Designing a nanobody against a charged and aromatic groove on an L,D-transpeptidase

The site poses a mixed chemical problem. Positive arginines, negative aspartates and broad aromatic rings lie close together, so a binder must pair charges and cover greasy surface within a small area. The target is an L,D-TPase catalytic domain-containing protein from Cyanobacteriota; enzymes of this family cross-link bacterial cell walls. The binder is a nanobody, which reaches its target mainly through three loops, CDR1, CDR2 and CDR3.

Everything here, structures and outcomes alike, is computed by modelling the complex and judging its interface; nothing is measured, and whether any design really binds is unknown.

Target sequence: MLLTRGFKQSLGSLILTASVCLLPTQTIAQAPLAAVLSPTLSAQNDTIASTVRRLEKSKRRWIEIKLSSQRLIAWEGKTPVYAVLISTGKDLTPTSPGVFAIQTRDRYARMRGADYDIADVPYTMYYDGSYAIHGAYWHHNFGTPVSHGCVNVAVNHARWLFNWATIGTPVVVR
Starting nanobody sequence: QVQLVESGGGLVQAEGSLRLSCLVSGDSFEYSLLGWYRQAPGKQREFVARIIGLDDIDYADSVRGRFTISKDNSKKTLYLQMGSLQPEDTAVYYCRLQTLRSYWGQGTQVTVSS

In silico complex, binder last:
Amino acid sequence: MLLTRGFKQSLGSLILTASVCLLPTQTIAQAPLAAVLSPTLSAQNDTIASTVRRLEKSKRRWIEIKLSSQRLIAWEGKTPVYAVLISTGKDLTPTSPGVFAIQTRDRYARMRGADYDIADVPYTMYYDGSYAIHGAYWHHNFGTPVSHGCVNVAVNHARWLFNWATIGTPVVVR
Amino acid sequence: QVQLVESGGGLVQAEGSLRLSCLVSGDSFEYSLLGWYRQAPGKQREFVARIIGLDDIDYADSVRGRFTISKDNSKKTLYLQMGSLQPEDTAVYYCRLQTLRSYWGQGTQVTVSS
């Protein structure tokens, strides 16, 4: 599904609808320990930091998205087990920081926007409504923020993450 | 300007084999999603096989073990080797290239006689 608002953005409009994927429905399983994000930046940073400390003291699998370096790290507690370059949202459609968890997983997902309709986005893991970590075969600009808000991963790395992560796996974006 | 041209269809007896080819012109062949779909008369187009990049391959359950998808990046050609063909495999077979958009060939008829 999609979150799009089709437009003629060339009208000096900067608004390209980052119509990422829209999943219809309610996720049944909610991570009961997932912190609710605070709207203030200071409270959000405190929530992220306390969550990371808790995860590092655990044996849980969790995913870190590092926006400034455009890297994803898969963790087991405080041990990194996988690390890759990624592509997150560009300036007009940024990827939101916070604490999230994998909600749903599709081997192939449909993603539509004003300028695209991709019926087979591979290894898609939604973590924040319509925003997902997924494979991207249509570009090779990993390390540069080029997406409409999703976390783009090279397909082979997305396959590894998909097989390693489960519903409820924490996703920390910072 | 992406164009896809299928070839290799035809009439074959049950248990026979055919090899379909799809020549892709344009960019993005090597890493894109490429696939085969088919449509029998009166039915919806259905997935047959896909390949992403070099080694991410998936098949419909109805053809797994009988069909093999492959490609030659230097020739920009996608293949479908079809073995153990049955009358139920009779359909128009379509090649697909997916980038940010889907591109389809015009299709090639495969007819399996009993």
């Amino acid at each position: 599904m999609l979150l799009t608002r089709g437009f003629k953005q060339s009208l000096g409009s900067l608004i390209l609808t980052a119509s990422v994927c829209l999943l219809p429905t309610q996720t049944i399983a909610q991570a009961p320990l997932a912190a609710v994000l605070s709207p203030t930046l200071s409270a959000q940073n405190d929530t992220i930091a306390s969550t990371v400390r808790r995860l590092e003291k655990s044996k849980r699998r969790w995913i870190e998205i590092k926006l400034s370096s455009q890297r994803l790290i898969a963790w087991e507690g405080k041990t990194p087990v996988y690390a890759v370059l990624i592509s997150t949202g560009k300036d007009l459609t940024p990827t939101s920081p916070g604490v999230f968890a994998i909600q749903t997983r599709d081997r192939y997902a449909r993603m539509r926007g004003a300028d695209y309709d991709i019926a087979d986005v591979p290894y898609t893991m939604y973590y924040d409504g319509s925003y997902a970590i997924h494979g991207a075969y249509w570009h090779h600009n990993f390390g540069t923020p080029v997406s409409h808000g999703c976390v783009n991963v090279a397909v082979n790395h997305a396959r590894w993450l998909f097989n390693w992560a489960t519903i409820g796996t924490p996703v920390v974006v910072r | 300007q992406v164009q896809l041209v299928e070839s290799g269809g035809g009439l074959v007896q049950a248990e026979g084999s055919l090899r379909l080819s799809c020549l892709v012109s344009g960019d993005s062949f090597e890493y894109s999603l490429l696939g085969w779909y088919r449509q029998a008369p009166g039915k919806q187009r259905e997935f047959v096989a896909r390949i992403i990049g070099l080694d991410d391959i998936d098949y419909a359950d109805s053809v797994r073990g009988r069909f093999t998808i492959s490609k030659d990046n230097s020739k920009k050609t996608l293949y479908l080797q079809m073995g153990s063909l049955q009358p139920e495999d009779t359909a128009v077979y379509y090649c697909r290239l997916q980038t940010l958009r889907s591109y389809w060939g015009q299709g090639t008829q495969v007819t399996v006689s009993s």

Residues are numbered sequentially along each chain. On the target, R107 and R159 supply positive charge, D120 supplies negative charge, and Y108, Y123, Y137 and W138 supply aromatic surface. Each variant below is built on the best design so far, which at first is the starting nanobody.

1. With D55G, in CDR2, is binding to the target tightened or loosened? Loosened, by the prediction. The binder's D55 forms a salt bridge with the target's R159, and G55 makes no lasting contact with the target. Glycine has no side chain to carry a charge, which probably accounts for the loss. The starting design remains the best so far.

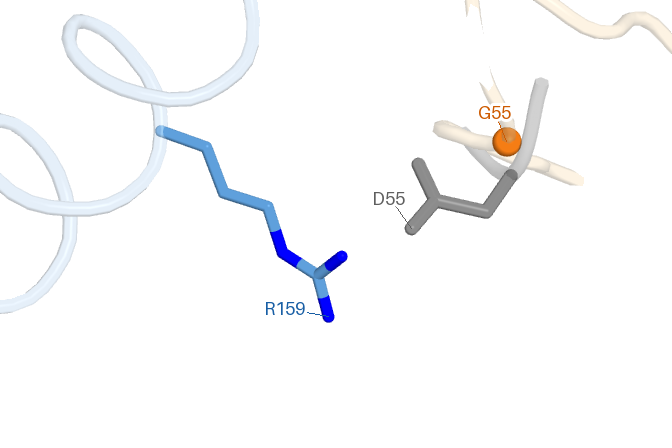
Close-up of D55G near the target's R159, with the old side chain in gray, the new one in orange and the target's residues in blue. Here and below, any dashes link polar atoms that lie close in one sampled model; the discussion ignores those that don't recur across predictions.

2. Is Y31A + R50Q, one substitution in CDR1 and one in CDR2, deleterious to binding of the target? Yes, it is predicted to be deleterious. Y31 packs against the target's H140, while A31 makes only glancing contact there. R50 hydrogen-bonds to Y108, packs on it and pairs with D120; Q50 keeps both contacts with Y108 but loses the salt bridge, as expected of a neutral side chain. The two substitutions came together, so their shares of the loss can't be separated. The best design so far is unchanged.

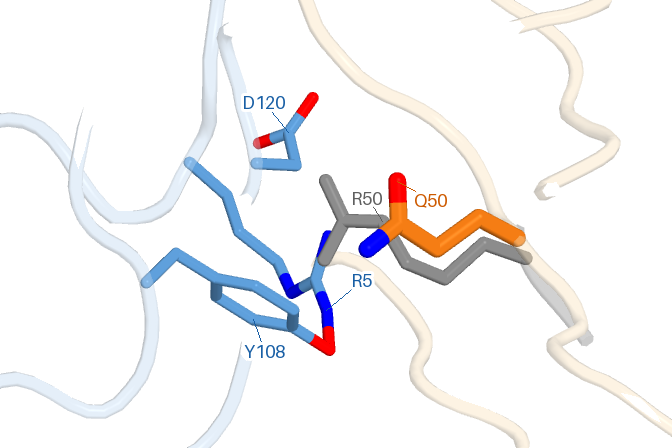
Close-up of R50Q, with the target's Y108 and D120 among the residues drawn.

3. What's the binding outcome of D56E, in CDR2? A large predicted reduction. D56 is a hub: it forms salt bridges with the target's R107 and R159, and it hydrogen-bonds to Y123 and packs on it. With E56 the model no longer settles on one way of docking, so no new contacts can be read. Glutamate carries the same charge on a longer side chain, so the site may be sensitive to length here. D56 stays.

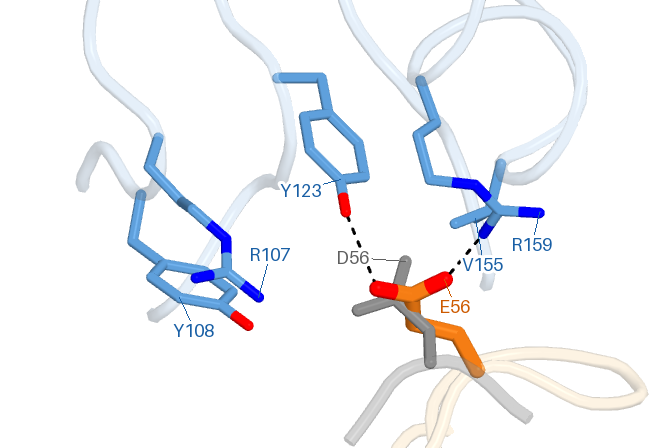
Close-up of D56E, with the target's R107, Y123 and R159 among the residues drawn.

4. Is the D56Q + R96S variant, with substitutions in CDR2 and CDR3, predicted to strengthen or weaken binding to the target? Predicted to weaken it. Q56 still hydrogen-bonds to Y123 and R159, adds a hydrogen bond to Y108 and packs on Y123 and V155, but both of D56's salt bridges are gone. S96 makes no lasting contact where R96 paired with the target's D120, and the binder's Q98 stops packing on Y137. Lost charge pairing is the likely common thread, though the pair doesn't show which substitution matters more. Neither is carried forward.

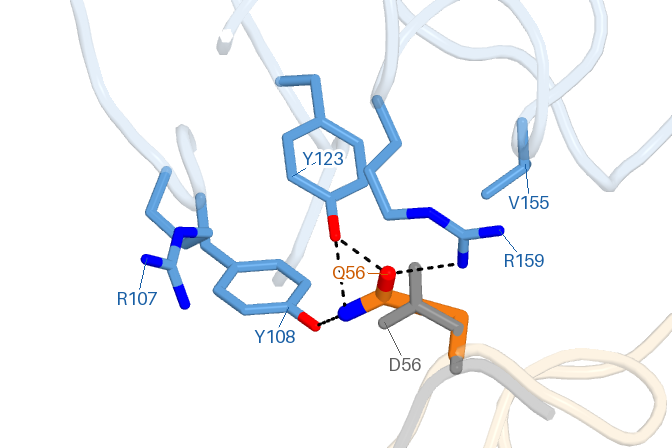
Close-up of D56Q, with the target's R107, Y108, Y123 and R159 among the residues drawn.

5. Tell me whether R50Q + D58Y, both in CDR2, affects how the binder binds the target. It seems to: predicted binding weakens greatly. R50 contacts Y108 and D120, while D58 packs on R107 and forms a salt bridge with it. The variant has no dependable docked position, so the fate of these contacts is unclear. Both substitutions remove a charge that faces its opposite on the target, which may be the reason, but the blame can't be divided. The starting design is still the best so far.

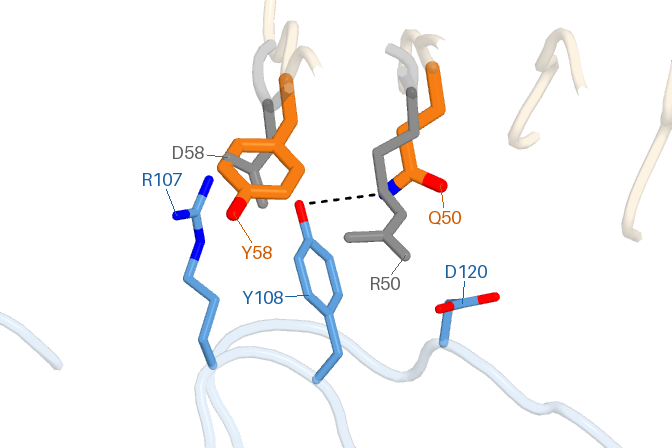
Close-up of R50Q + D58Y, with the target's R107, Y108 and D120 drawn.

6. With Y31I + T99W, in CDR1 and CDR3, is binding to the target tightened or loosened? Tightened, by the prediction. I31 packs on W138 as well as H140, where Y31 reached only H140. T99 hardly meets the target, but W99 packs on W138 and its side chain hydrogen-bonds to that residue's backbone. There are costs: L33 stops packing on D120, D55 loses its salt bridge with R159, and Q98 trades a hydrogen bond to the backbone of D117 for one to D120. The added nonpolar cover over W138 plausibly outweighs them, though the pair leaves the credit shared. This variant becomes the best design so far.

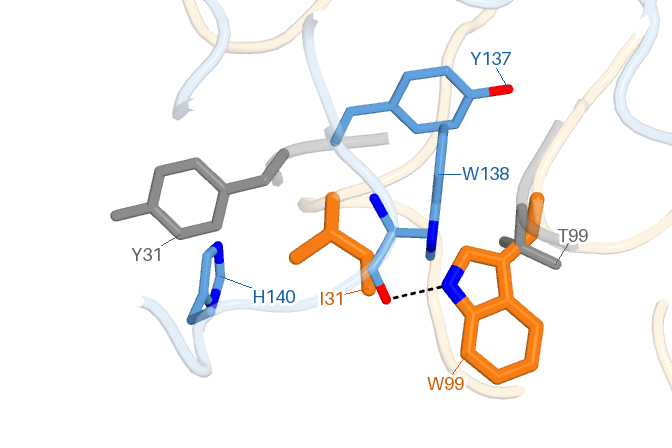
Close-up of Y31I + T99W, with the target's Y137, W138 and H140 drawn.

7. Is I31F, in CDR1, deleterious to binding of the target? Yes, strongly so by prediction. F31 still packs on H140 but loses the contact with W138. Elsewhere the binder loses D58's hydrogen bond to Y108, Q98's hydrogen bond to D120 and L100's packing on Y116. Phenylalanine is nonpolar too, so greasiness alone doesn't seem to be enough; the flat ring may suit this spot less well than the smaller isoleucine. I31 stays.

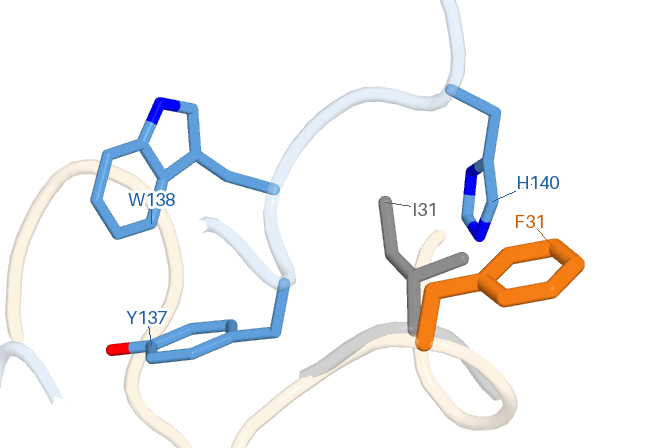
Close-up of I31F, with the target's Y137, W138 and H140 drawn.

8. What's the binding outcome of L33S + S102E, in CDR1 and CDR3? A predicted improvement. L33 packs on Y137; S33 keeps that contact and adds a hydrogen bond to D120, a polar match that leucine's side chain can't make. Position 102 has no lasting contact with the target before or after, so the contacts point towards S33, without proving that E102 is idle. D55 regains its salt bridge with R159 and Q98 returns to the backbone of D117, while D58 loses its hydrogen bond to Y108. Both substitutions carry forward.

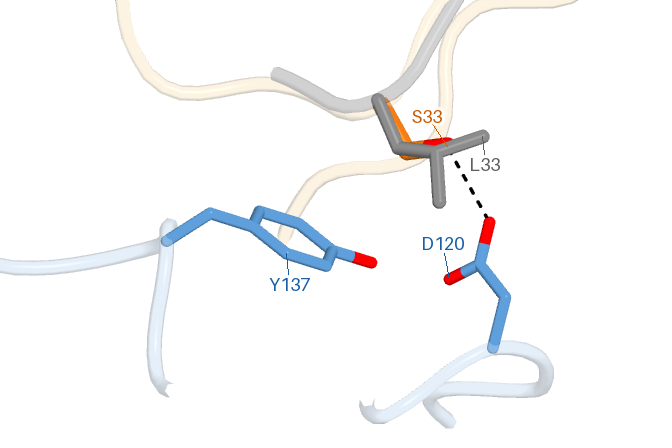
Close-up of L33S, with the target's D120 and Y137 drawn.

9. Is the S33F + R101Y variant, with substitutions in CDR1 and CDR3, predicted to strengthen or weaken binding to the target? Predicted to weaken it, by a wide margin. S33 hydrogen-bonds to D120 and packs on Y137, while R101 hydrogen-bonds to the backbone of A114. With both replaced, the modelled complex lacks a reliable arrangement. Phenylalanine is bulky and can't replace serine's hydrogen bond, which may contribute, but R101Y could be equally responsible. The best design so far keeps S33 and R101.

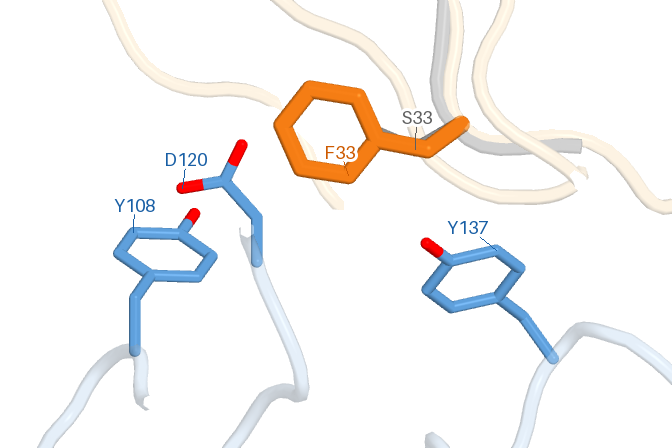
Close-up of S33F, with the target's Y108, D120 and Y137 drawn.

10. Tell me whether I31Q + L100A, in CDR1 and CDR3, affects how the binder binds the target. It seems to: predicted binding weakens greatly. Q31 gains a hydrogen bond to H140 but loses the packing on W138. L100 packs on Y116 and W138 and shares a backbone-to-backbone hydrogen bond with D117; A100 holds none of these. A few new contacts with Y108 and Y137 appear elsewhere without rescuing the prediction. Lost nonpolar cover over W138 is a likely cause, shared between the two positions. Neither substitution is kept.

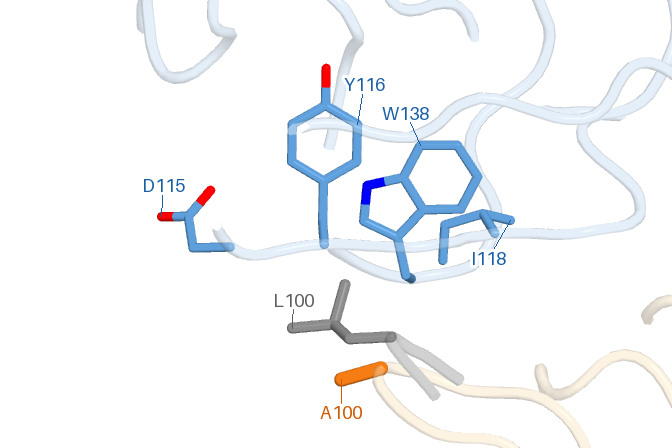
Close-up of L100A, with the target's D115, Y116, I118 and W138 drawn.

11. With S33L + W99T, in CDR1 and CDR3, is binding to the target tightened or loosened? Loosened considerably, by the prediction. Both positions return to their starting residues. L33 packs on D120 and Y137 but gives up the hydrogen bond to D120, and T99 has only slight contact where W99 packed on W138 and bonded to its backbone. D55 also loses its salt bridge with R159. The loss of polar and aromatic contacts together fits the result, with no way to apportion it. S33 and W99 remain.

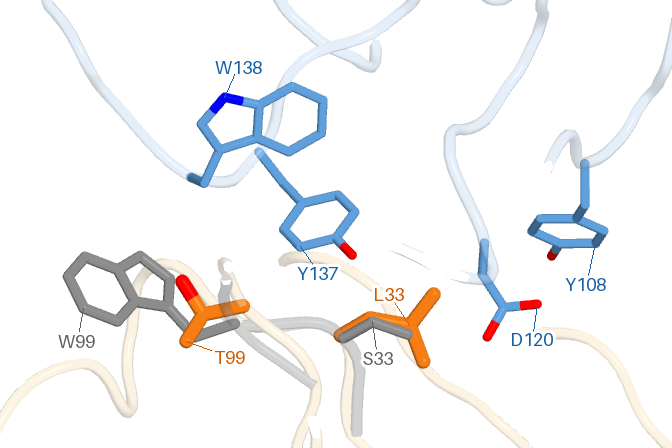
Close-up of S33L + W99T, with the target's Y108, D120, Y137 and W138 drawn.

12. Is S33Y + R50T, in CDR1 and CDR2, deleterious to binding of the target? Yes, severely so by prediction. S33 hydrogen-bonds to D120, and R50 packs on Y108 and forms a salt bridge with D120. The model finds no trustworthy pose for the variant. Threonine is uncharged and can't replace arginine's pairing with D120, a plausible part of the trouble, but the bulk of Y33 may matter as well. The best design so far stands.

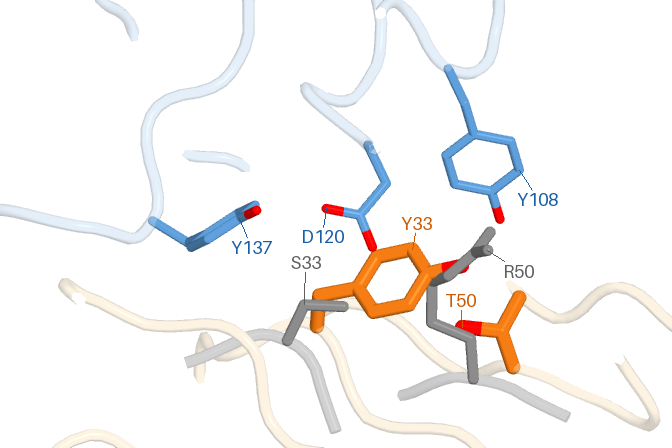
Close-up of S33Y + R50T, with the target's Y108, D120 and Y137 drawn.

13. What's the binding outcome of D56L + D58K, both in CDR2? A large predicted reduction. D56 pairs with R107 and R159 and also contacts Y123 and V155; D58 pairs with R107 and packs on Y108. Again the docking is left unresolved. Leucine removes one negative charge and lysine reverses another beside a positive arginine, so repulsion is a reasonable suspect. Both aspartates are retained.

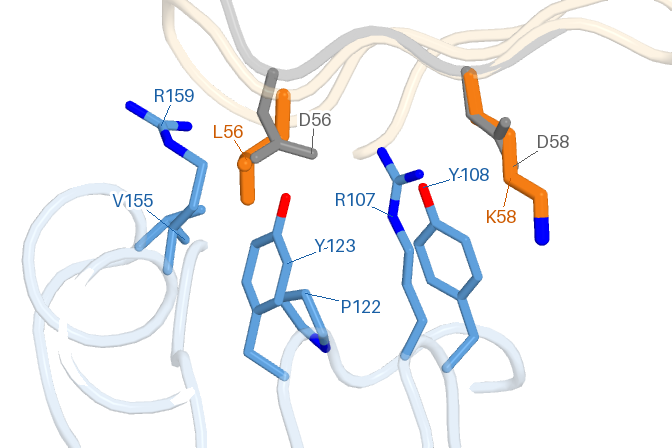
D56L + D58K laid onto the earlier design's pose, with the target's R107, Y108, Y123 and R159 among the residues drawn.

14. Is the W99R variant, changed in CDR3, predicted to strengthen or weaken binding to the target? Predicted to strengthen it. R99 does what W99 did: it packs on W138 and its side chain hydrogen-bonds to that residue's backbone. The one listed gain is elsewhere, a hydrogen bond from D58 to Y108. These contacts only thinly explain the improvement. R99 joins the best design so far.

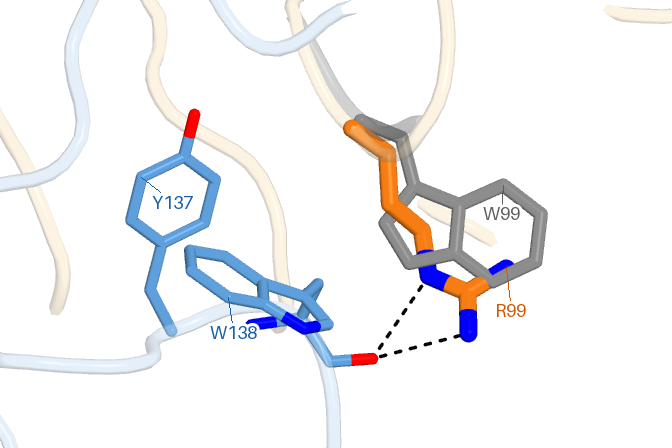
Close-up of W99R, with the target's Y137 and W138 drawn.

15. Tell me whether L100K, in CDR3, affects how the binder binds the target. It seems to: predicted binding weakens greatly. K100 keeps its packing on Y116 and the backbone-to-backbone hydrogen bond with D117, but loses W138. I31 also stops packing on W138, and D58 loses its hydrogen bond to Y108. A charged lysine is probably a poor replacement for leucine against this aromatic surface. L100 stays.

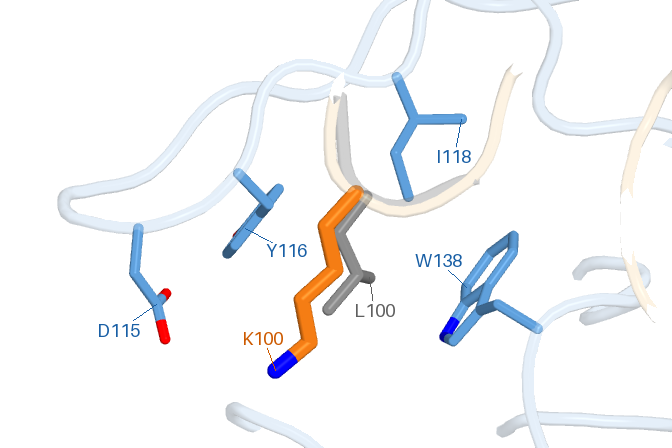
Close-up of L100K, with the target's D115, Y116, I118 and W138 drawn.

The overall best is therefore the variant from paragraph 14, which differs from the start by Y31I + L33S + T99R + S102E and is predicted to bind far better than it.

Final nanobody sequence: QVQLVESGGGLVQAEGSLRLSCLVSGDSFEISSLGWYRQAPGKQREFVARIIGLDDIDYADSVRGRFTISKDNSKKTLYLQMGSLQPEDTAVYYCRLQRLREYWGQGTQVTVSS

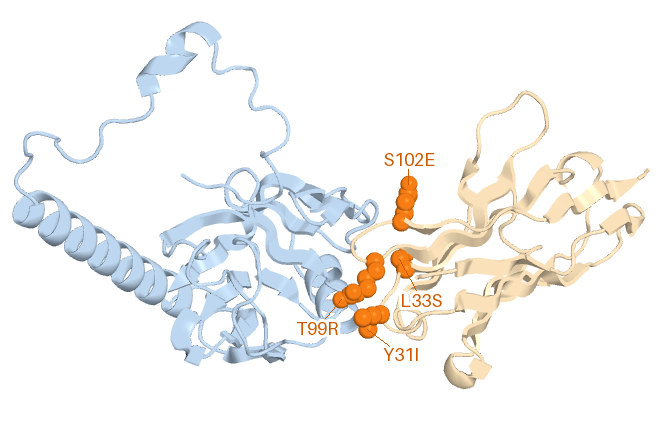
The whole final complex, with the target in pale blue, the binder in pale orange and the side chains that differ from the start as orange spheres.

What does this target want from a binder? The predictions favor negative charge in CDR2 facing the target's arginines. D56 is the firmest case: glutamate alone is much worse, and glutamine and leucine also fail, though each in company. D58 pairs with R107, and both variants that replace it do badly, again alongside other changes. D55 helps in the starting design, but its bond to R159 comes and goes and is absent from the final interface.

Facing D120, they favor positive charge at R50 and R96, with the caution that neither was changed alone. S33 adds a small polar contact there; leucine, phenylalanine and tyrosine all accompany weaker predictions, each with a second substitution.

Around W138, they favor isoleucine at 31, where phenylalanine alone is much worse, and leucine at 100, where lysine alone is much worse. Position 99 wants a side chain large enough to cover W138 and able to hydrogen-bond to its backbone; arginine is predicted to do better than tryptophan. What E102 contributes is unsettled. The changes to avoid are those that erase or reverse charge opposite the arginines, put bulk at 33, or strip nonpolar cover from W138.